# Side-chain substitutions in an antibody Fv against an EfeO-type cupredoxin-like domain

The starting design was an antibody Fv modelled against an EfeO-type cupredoxin-like domain-containing protein from Gammaproteobacteria.

Target: MGLIAGLSLGLSFPLHADNLPGFSLTAKDGRFLPEQIDIPAGQKVRLVVKNEGPGPEEFESSALNREKVILPGKSAEIFIGPLKPGTYDFYGEFHPQTARGRIVAR

Starting design: VH: QVQLQQSGPELVRPGASVKMSCKASGYISDSDTIHWVKQRPGQALEWIGMIYLEIGLKTLNQKFRGKATLNVDKSSNTAYMQLSSLTSEDSAVYYCARVGIGIAYWGQGTTLTVSS VL: DIQMTQSPASLSASVGETVTITCRASENVIDLLTWYQQKQGKSPQLLVYNANKLAEGVPSRFSGSGSGTQFSLKINSLQPEDFGGYFCQHRYGKPYTFGGGTKLEVK

This is the structural model for those sequences.
């Protein structure tokens, strides 16, 4: 999901809803895909997690201090950062062995 | 700050049912869970189940299927557990606990005594 | 169900000693292992989550370690308030079973 830059038209309209860099994560087949998401360090980002599986899933990360349950067929927004450069692990509470991944801030 | 206030002790006869409450105070997110735990003297703790306080999604330990029923009243931030068909084996202290990342706040416990 | 085997069942130690309590899971629980303290007549209190992370307010003399199936809780330089019960619980798949507990007694 890209940023919209409305710089050249001389017309004003509300672009503020998409000011944060956005990233996507899918819960499916007891996994999170992709297993790694690269984000810019030092700025707040929006992560959209969509659950395409038949049961509930919960995005869980102690490193990010975030937990969010996502019902089947639903999406959730998780706001992250600003983060220092580094690796921040996450997992799925309902499939903890297979639903794992990391966020790399650089 | 988070506090859990459990309902008072219960003395009941075999075959009856009892309903216990666990009222949560403070901010509640939609990912906060209330867990229920049984403790009998000299025995390991037993996990009964959990319920998401805001959304009502629940999971019950299969050992307690037919024995325990979990519910929530969102308007009062109160979780409930009903125990049915009581026997002396159900005599225990029952705890609720609010569980999240790096937190587990336990209620004070509800003592259930099942006697004739 | 995943069985949690905790040892020792009881342990005697003096103030100032260092003790270690262990917990073994019958299946791989990765790092989803929690330690609780329960003093007699009181509710449990969280000590360690995710195997090695201290809960807020827990003194640094407590530490957790391990992953997979083998876990330890270490208490350095025991204080009088540390005597009581300790137990582990996994959070890897339901049901979230507990270890049998360890009673830590003053020698």
């Amino acid at each position: 999901m890209g940023l919209i830059a409305g710089l050249s038209l001389g017309l004003s309209f509300p672009l503020h809803a998409d000011n944060l860099p956005g990233f996507s994560l899918t819960a499916k087949d007891g996994r999170f895909l992709p297993e790694q998401i690269d984000i810019p360090a030092g700025q707040k980002v929006r992560l959209v997690v969509k659950n395409e599986g038949p049961g509930p899933e919960e995005f869980e990360s102690s490193a990010l201090n975030r937990e969010k349950v996502i019902l089947p067929g639903k999406s959730a927004e998780i706001f992250i950062g600003p983060l220092k450069p580094g690796t921040y692990d996450f997992y799925g509470e309902f499939h903890p062995q297979t639903a794992r991944g990391r966020i790399v801030a650089r | 700050q988070v506090q859990l206030q459990q309902s008072g002790p219960e003395l009941v006869r075999p075959g009856a049912s009892v309903k216990m409450s666990c009222k949560a105070s403070g901010y509640i997110s939609d990912s906060d869970t209330i867990h229920w735990v049984k403790q009998r003297p000299g025995q390991a703790l037993e996990w009964i189940g959990m319920i998401y306080l805001e959304i009502g999604l629940k999971t019950l330990n299969q050992k307690f299927r037919g024995k325990a029923t979990l519910n929530v009243d969102k308007s009062s931030n109160t979780a409930y557990m009903q125990l049915s068909s009581l026997t002396s084996e159900d005599s225990a202290v029952y705890y609720c606990a609010r569980v999240g990342i790096g937190i587990a706040y336990w209620g004070q416990g509800t003592t259930l005594t099942v006697s004739s | 169900d995943i069985q949690m085997t905790q040892s020792p069942a009881s342990l005697s130690a003096s103030v100032g000693e260092t003790v270690t309590i262990t917990c073994r899971a019958s299946e791989n629980v990765i790092d989803l292992l929690t330690w609780y303290q329960q003093k007699q007549g009181k509710s449990p209190q969280l000590l360690v989550y995710n195997a090695n992370k201290l809960a807020e307010g827990v003194p640094s003399r407590f530490s957790g370690s391990g992953s997979g199936t083998q876990f330890s809780l270490k208490i350095n330089s025991l204080q009088p308030e540390d005597f009581g019960g300790y137990f582990c619980q996994h959070r890897y798949g339901k049901p979230y079973t507990f270890g049998g507990g360890t009673k830590l007694e003053v020698k």

All structures and binding outcomes were computed, not measured. Numbering is sequential along each chain; binder residues are marked HC (heavy chain) or LC (light chain), and unmarked residues are the target's.

The HC loops lay over the strand spanning Asn65 to Val69 and reached Pro56, Glu58 and Phe94. The LC met Ser62, Tyr91, Arg100 and the loop bearing Glu93, Pro96 and Gln97. Each design was compared with the parent, the best design up to that point.

## 1. HC Leu57His and HC Ile101Lys

HC leucine 57 to histidine was paired with HC isoleucine 101 to lysine. The leucine had rested on Pro56, and the isoleucine on Ser62 and Asn65 through Glu67. In this variant, predicted binding was far weaker than in the parent. No reliable pose emerged; placing polar groups at two nonpolar contacts may have been costly.

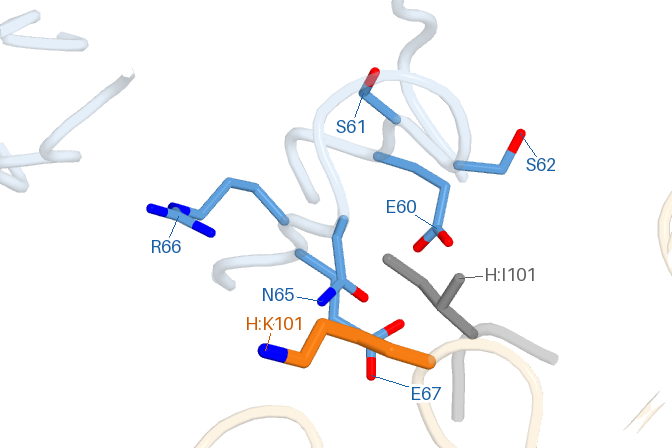
HC Ile101Lys near Ser62, Asn65, Arg66 and Glu67, with the old side chain gray, the new one orange and target residues blue. Each close-up shows one of several predicted models, with close polar atoms joined by dashes; only those that persist from model to model count as bonds in the text.

## 2. LC Leu32Trp and LC Lys53Thr

LC leucine 32 to tryptophan accompanied LC lysine 53 to threonine. The leucine had lain against Tyr91, while the lysine grazed Ser62. Adding these substitutions was predicted to weaken binding greatly. The complex could not be modelled confidently, perhaps because the large indole crowded Tyr91.

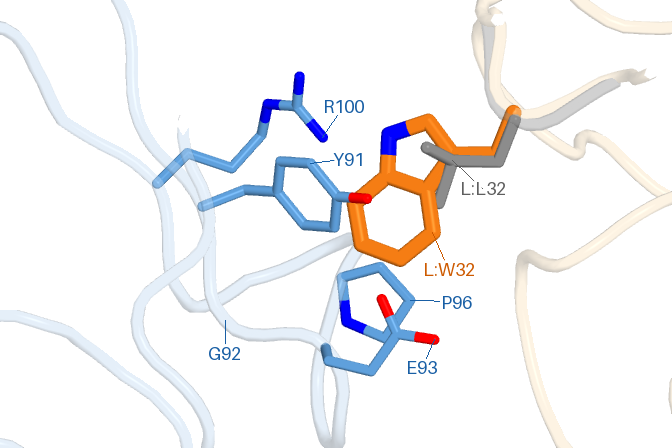
LC Leu32Trp, overlaid on the parent's pose, near Tyr91, Glu93 and Pro96.

## 3. LC Ile30Tyr and LC Tyr96His

LC isoleucine 30 to tyrosine altered a contact with Arg100, and LC tyrosine 96 to histidine altered a hydrogen bond to Glu93. On assessment, the design was predicted to perform like the parent. Both contacts persisted, plausibly because a ring can lie along arginine and histidine can also donate a hydrogen bond.

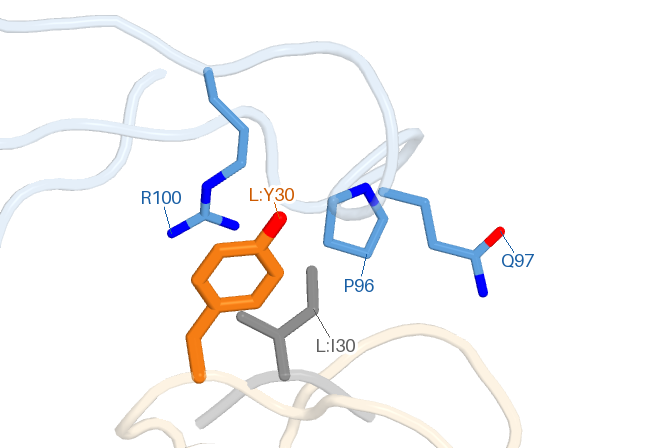
LC Ile30Tyr with Pro96, Gln97 and Arg100.

## 4. HC Tyr52Asp and HC Leu57Phe

HC tyrosine 52 to aspartate came with HC leucine 57 to phenylalanine. The tyrosine had hydrogen-bonded to Glu58 and covered Val69 and Phe94; the leucine touched Pro56. In short, the prediction was for little change in binding.

The aspartate made scant contact, but the phenylalanine spanned Pro56, Val69, Leu71 and Phe94, possibly compensating for the missing ring. The pose shifted, gaining a hydrogen bond from HC His35 to Glu67 and losing the salt bridge from HC Asp30 to Lys68. The parent was retained.

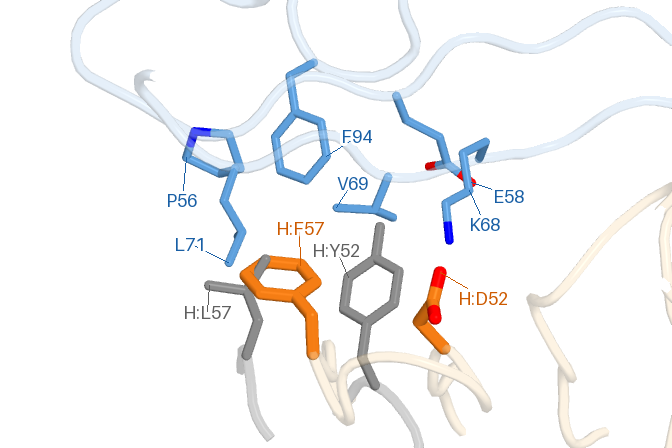
HC Leu57Phe and HC Tyr52Asp with Pro56, Glu58, Val69, Leu71 and Phe94.

## 5. HC Ile55Val and LC Ile30Leu

HC isoleucine 55 to valine was combined with LC isoleucine 30 to leucine, at positions touching Val69 and Arg100, respectively. The computed verdict was better binding. The valine met Leu71 as well as Val69, and the leucine stayed on Arg100. A closer nonpolar fit may have helped, although neither substitution was isolated. Both were carried forward.

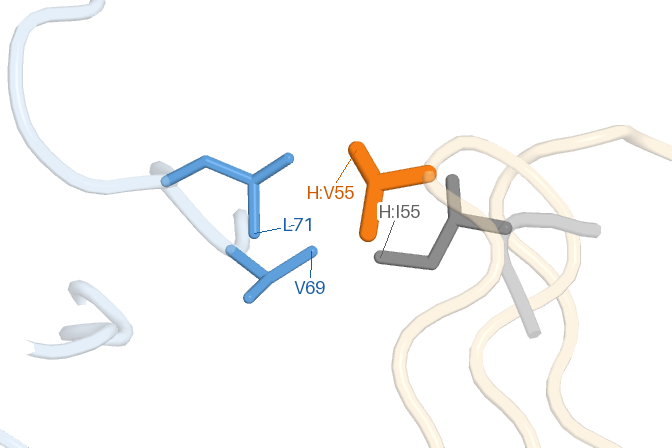
HC Ile55Val with Val69 and Leu71.

## 6. HC Lys58Pro and HC Ile103Arg

HC lysine 58 to proline and HC isoleucine 103 to arginine replaced residues without persistent target contacts. Predicted affinity sank far below the parent's, and no dependable pose was found. The cause was presumably indirect, such as proline distorting the backbone beside HC Leu57.

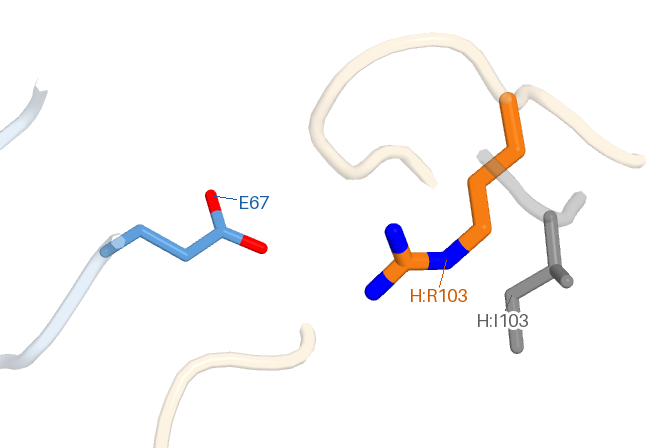
HC Ile103Arg with Glu67.

## 7. LC Gly93Lys and LC Lys94Ile

LC glycine 93 to lysine was joined by LC lysine 94 to isoleucine. Both original residues had engaged Glu93, the glycine through a backbone hydrogen bond and the lysine through a salt bridge. This variant's modelled binding was much weaker than the parent's. Its placement was uncertain, suggesting that the shifted charge could not replace the salt bridge, or that the loop needed glycine's flexibility.

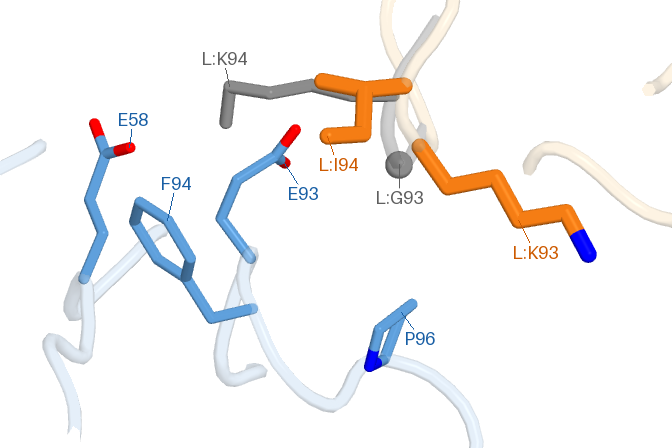
LC Lys94Ile and LC Gly93Lys, overlaid on the parent's pose, near Glu58, Glu93 and Phe94.

## 8. HC Ile103Arg and LC Pro95Leu

HC isoleucine 103 to arginine was paired here with LC proline 95 to leucine; neither original residue had steadily touched the target. Adding them was expected to tighten binding, and both were kept.

Neither new side chain made lasting contact, so any effect was probably indirect. LC Leu30 and LC Leu32 reached Pro96 and HC Asp30 settled against Lys68, while LC Tyr96 lost its hydrogen bond to Glu93. Tolerance of the arginine pointed to the proline as the likelier liability in design 6.

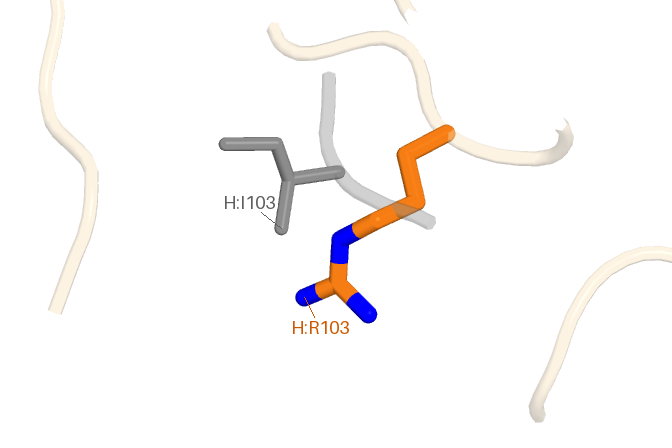
HC Ile103Arg, with no target residue close enough to be drawn.

## 9. HC Tyr52Val and HC Leu57Val

HC tyrosine 52 to valine accompanied HC leucine 57 to valine. The tyrosine had engaged Glu58, Val69 and Phe94, and the leucine Pro56 and Leu71. The design was computed to underperform the parent by a wide margin.

HC Val52 only brushed Val69, while HC Val57 touched Pro56 and Phe94. New polar contacts elsewhere, including a salt bridge from LC Arg91 to Glu60, did not rescue it. Unlike in design 4, no large ring covered this patch, a likely reason for the loss.

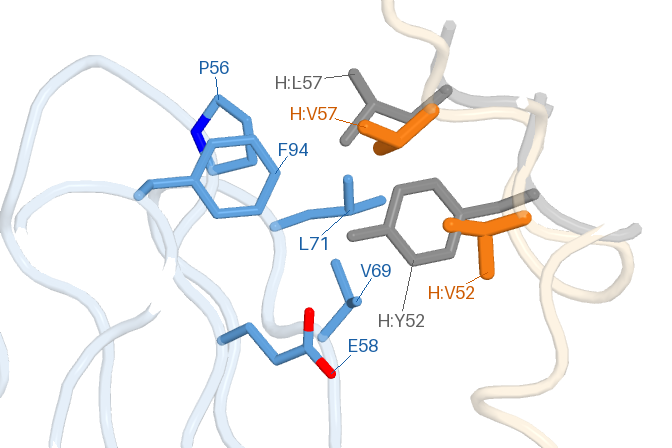
HC Leu57Val and HC Tyr52Val with Pro56, Glu58, Val69, Leu71 and Phe94.

## 10. HC Ser31Ala and LC Leu32Gly

HC serine 31 to alanine came with LC leucine 32 to glycine. The serine had hydrogen-bonded to the backbone of Glu67 and Val69, and the leucine had covered Tyr91 and Pro96. In brief, much worse binding was predicted. Alanine touched Glu67 without those hydrogen bonds, and glycine made no steady contact. Either loss could have outweighed the new hydrogen bond from LC Tyr92 to Gln97.

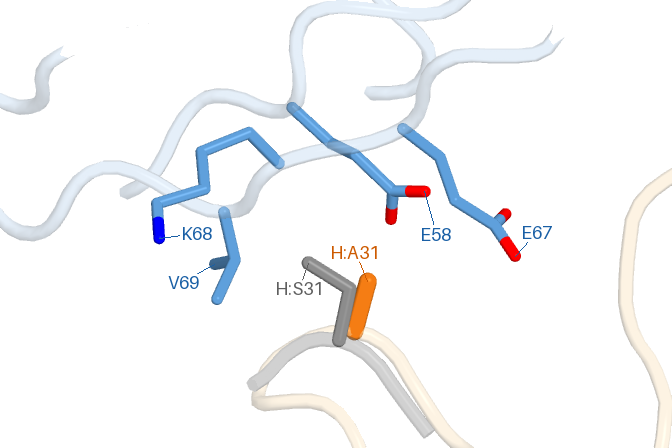
HC Ser31Ala with Glu67, Lys68 and Val69.

## 11. HC Ser31Arg and LC Tyr92Gln

HC serine 31 to arginine again changed the residue bonded to the target backbone, and LC tyrosine 92 to glutamine changed the ring resting on Pro96. The modelled call was worse binding. Arginine lay against Glu67 without a salt bridge or the serine's hydrogen bonds, and glutamine merely skimmed Pro96 and Gln97. Complementary charge alone appeared insufficient.

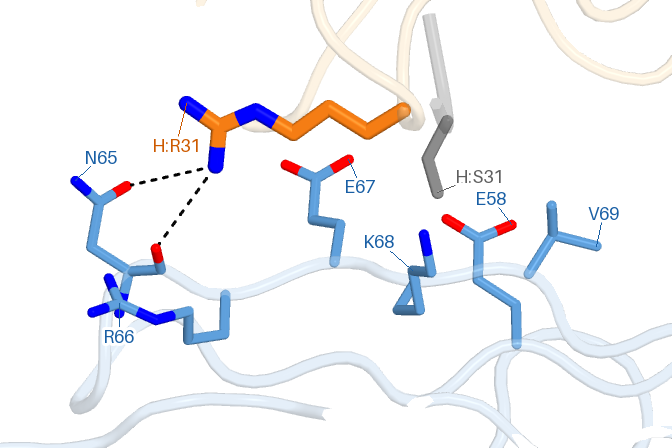
HC Ser31Arg with Glu58, Glu67, Lys68 and Val69.

## 12. HC Gly100Val and HC Ile101Leu

HC glycine 100 to valine was combined with HC isoleucine 101 to leucine. The glycine had grazed Glu67, and the isoleucine had contacted Glu60 and Asn65 through Glu67. Predicted affinity rose above the parent's.

The valine remained marginal, while the leucine lay along Asn65, Arg66 and Glu67 and added a backbone hydrogen bond to Glu67. Together they may have seated the loop better against the strand. Both entered the parent.

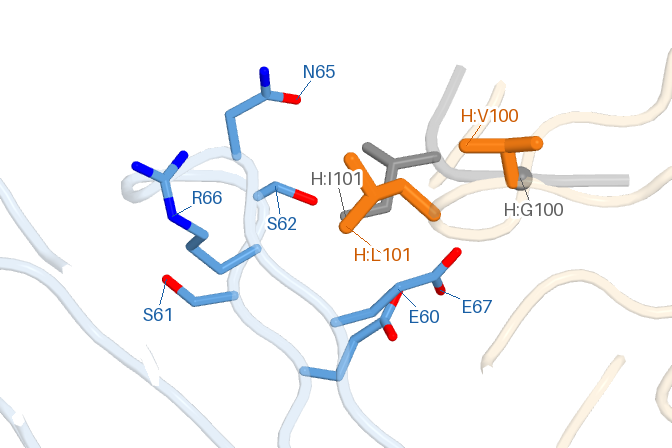
HC Ile101Leu and HC Gly100Val with Glu60, Asn65, Arg66 and Glu67.

## 13. HC Val100Pro and HC Leu101Ile

HC valine 100 to proline and HC leucine 101 to isoleucine revisited the pair beside Glu67. In this variant, computed binding was weaker than in the parent. Proline made no stable contact, and isoleucine touched Glu60 and Glu67 but lacked the backbone hydrogen bond and the contacts with Asn65 and Arg66. A more constrained loop may have followed the strand less well.

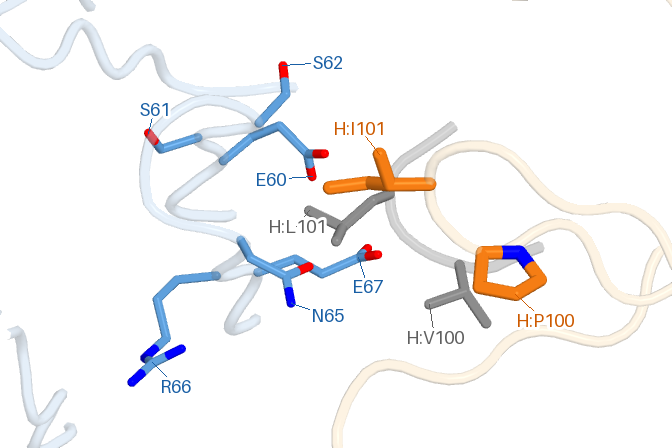
HC Leu101Ile and HC Val100Pro with Glu60, Asn65, Arg66 and Glu67.

## 14. HC Asp32Thr and LC Tyr92Trp

HC aspartate 32 to threonine removed a negative charge near Glu67, and LC tyrosine 92 to tryptophan enlarged the ring on Pro96. Adding these substitutions was predicted to weaken binding. Threonine had no steady target contact and tryptophan still met Pro96. The contacts did not explain the decline, since relieving repulsion would ordinarily help.

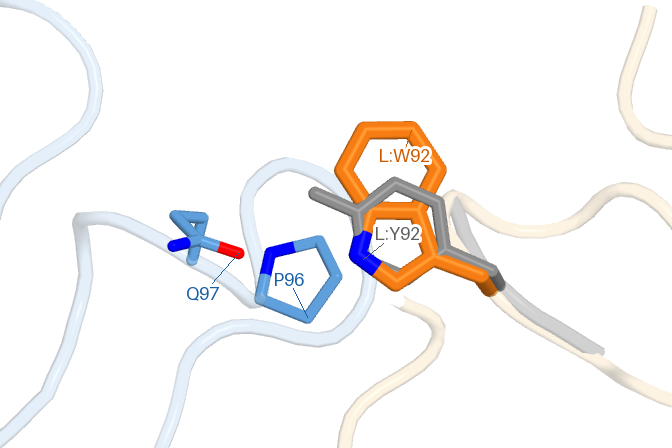
LC Tyr92Trp with Pro96 and Gln97.

## 15. HC Asp30Arg and LC Leu30Phe

HC aspartate 30 to arginine accompanied LC leucine 30 to phenylalanine. The aspartate had formed a salt bridge with Lys68, and the leucine had touched Pro96 and Gln97. The design was predicted to perform far below the parent.

Arginine scarcely reached Lys68, phenylalanine retained only Gln97, and HC Leu101 lost its backbone hydrogen bond. Charge reversal seemed the likelier cause, as an earlier parent had tolerated a ring at LC position 30.

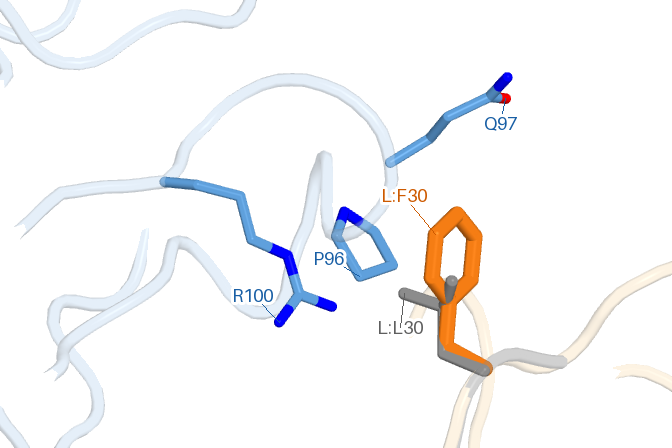
LC Leu30Phe with Pro96, Gln97 and Arg100.

## 16. HC Leu57Gly and HC Leu101Phe

HC leucine 57 to glycine came with HC leucine 101 to phenylalanine, at positions touching Pro56 and the stretch from Asn65 to Glu67, respectively. In sum, the prediction was worse binding. Phenylalanine preserved the strand contacts and added Glu60, but glycine left Pro56 uncovered and LC Leu32 lost Tyr91. These packing losses plausibly accounted for the decline.

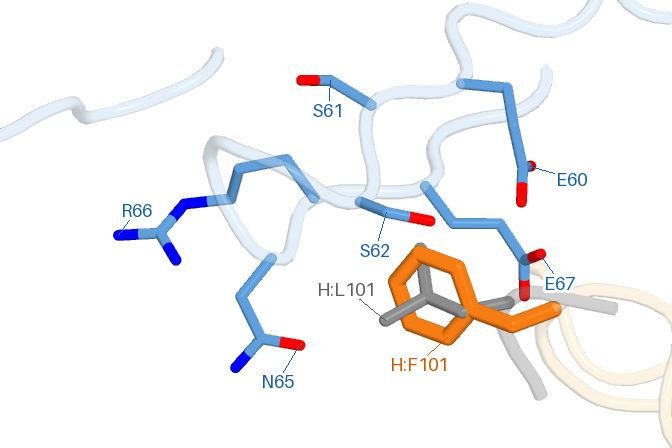
HC Leu101Phe with Glu60, Asn65, Arg66 and Glu67.

## Final design and target preferences

Design 12 was the best overall, with a confidently modelled interface and far better predicted binding than the starting design. It carried HC Val55, Val100, Leu101 and Arg103, together with LC Leu30 and Leu95.

Final design: VH: QVQLQQSGPELVRPGASVKMSCKASGYISDSDTIHWVKQRPGQALEWIGMIYLEVGLKTLNQKFRGKATLNVDKSSNTAYMQLSSLTSEDSAVYYCARVVLGRAYWGQGTTLTVSS VL: DIQMTQSPASLSASVGETVTITCRASENVLDLLTWYQQKQGKSPQLLVYNANKLAEGVPSRFSGSGSGTQFSLKINSLQPEDFGGYFCQHRYGKLYTFGGGTKLEVK

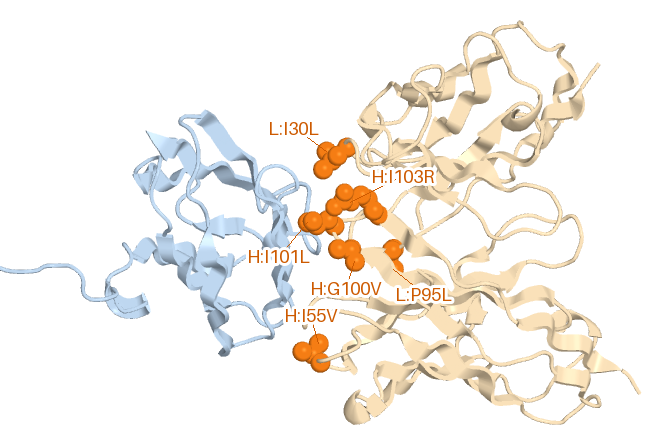
The final complex, with the target pale blue, the binder pale orange and side chains differing from the start as orange spheres.

Because substitutions were paired, single-position preferences remained inferences. Along the target's Asn65 to Val69 strand, the predictions favored an acid at HC 30 for Lys68, a small hydrogen-bonding serine at HC 31, and leucine at HC 101 beside valine at HC 100. The patch formed by Pro56, Val69 and Phe94 appeared to need substantial nonpolar cover, supplied by HC Tyr52, which also bonded to Glu58, and HC Leu57.

On the LC, the predictions favored leucines at 30 and 32 and tyrosine at 92 around Pro96, with LC Leu32 also covering Tyr91. LC Lys94 paired with Glu58 and Glu93, LC Arg91 paired with Glu93, and LC Asn50 hydrogen-bonded to Ser62.

The predictions disfavored designs that broke the salt bridges of HC Asp30 or LC Lys94 without compensation, shrank both HC 52 and 57, placed tryptophan or glycine at LC 32, or introduced proline at HC 58 or 100.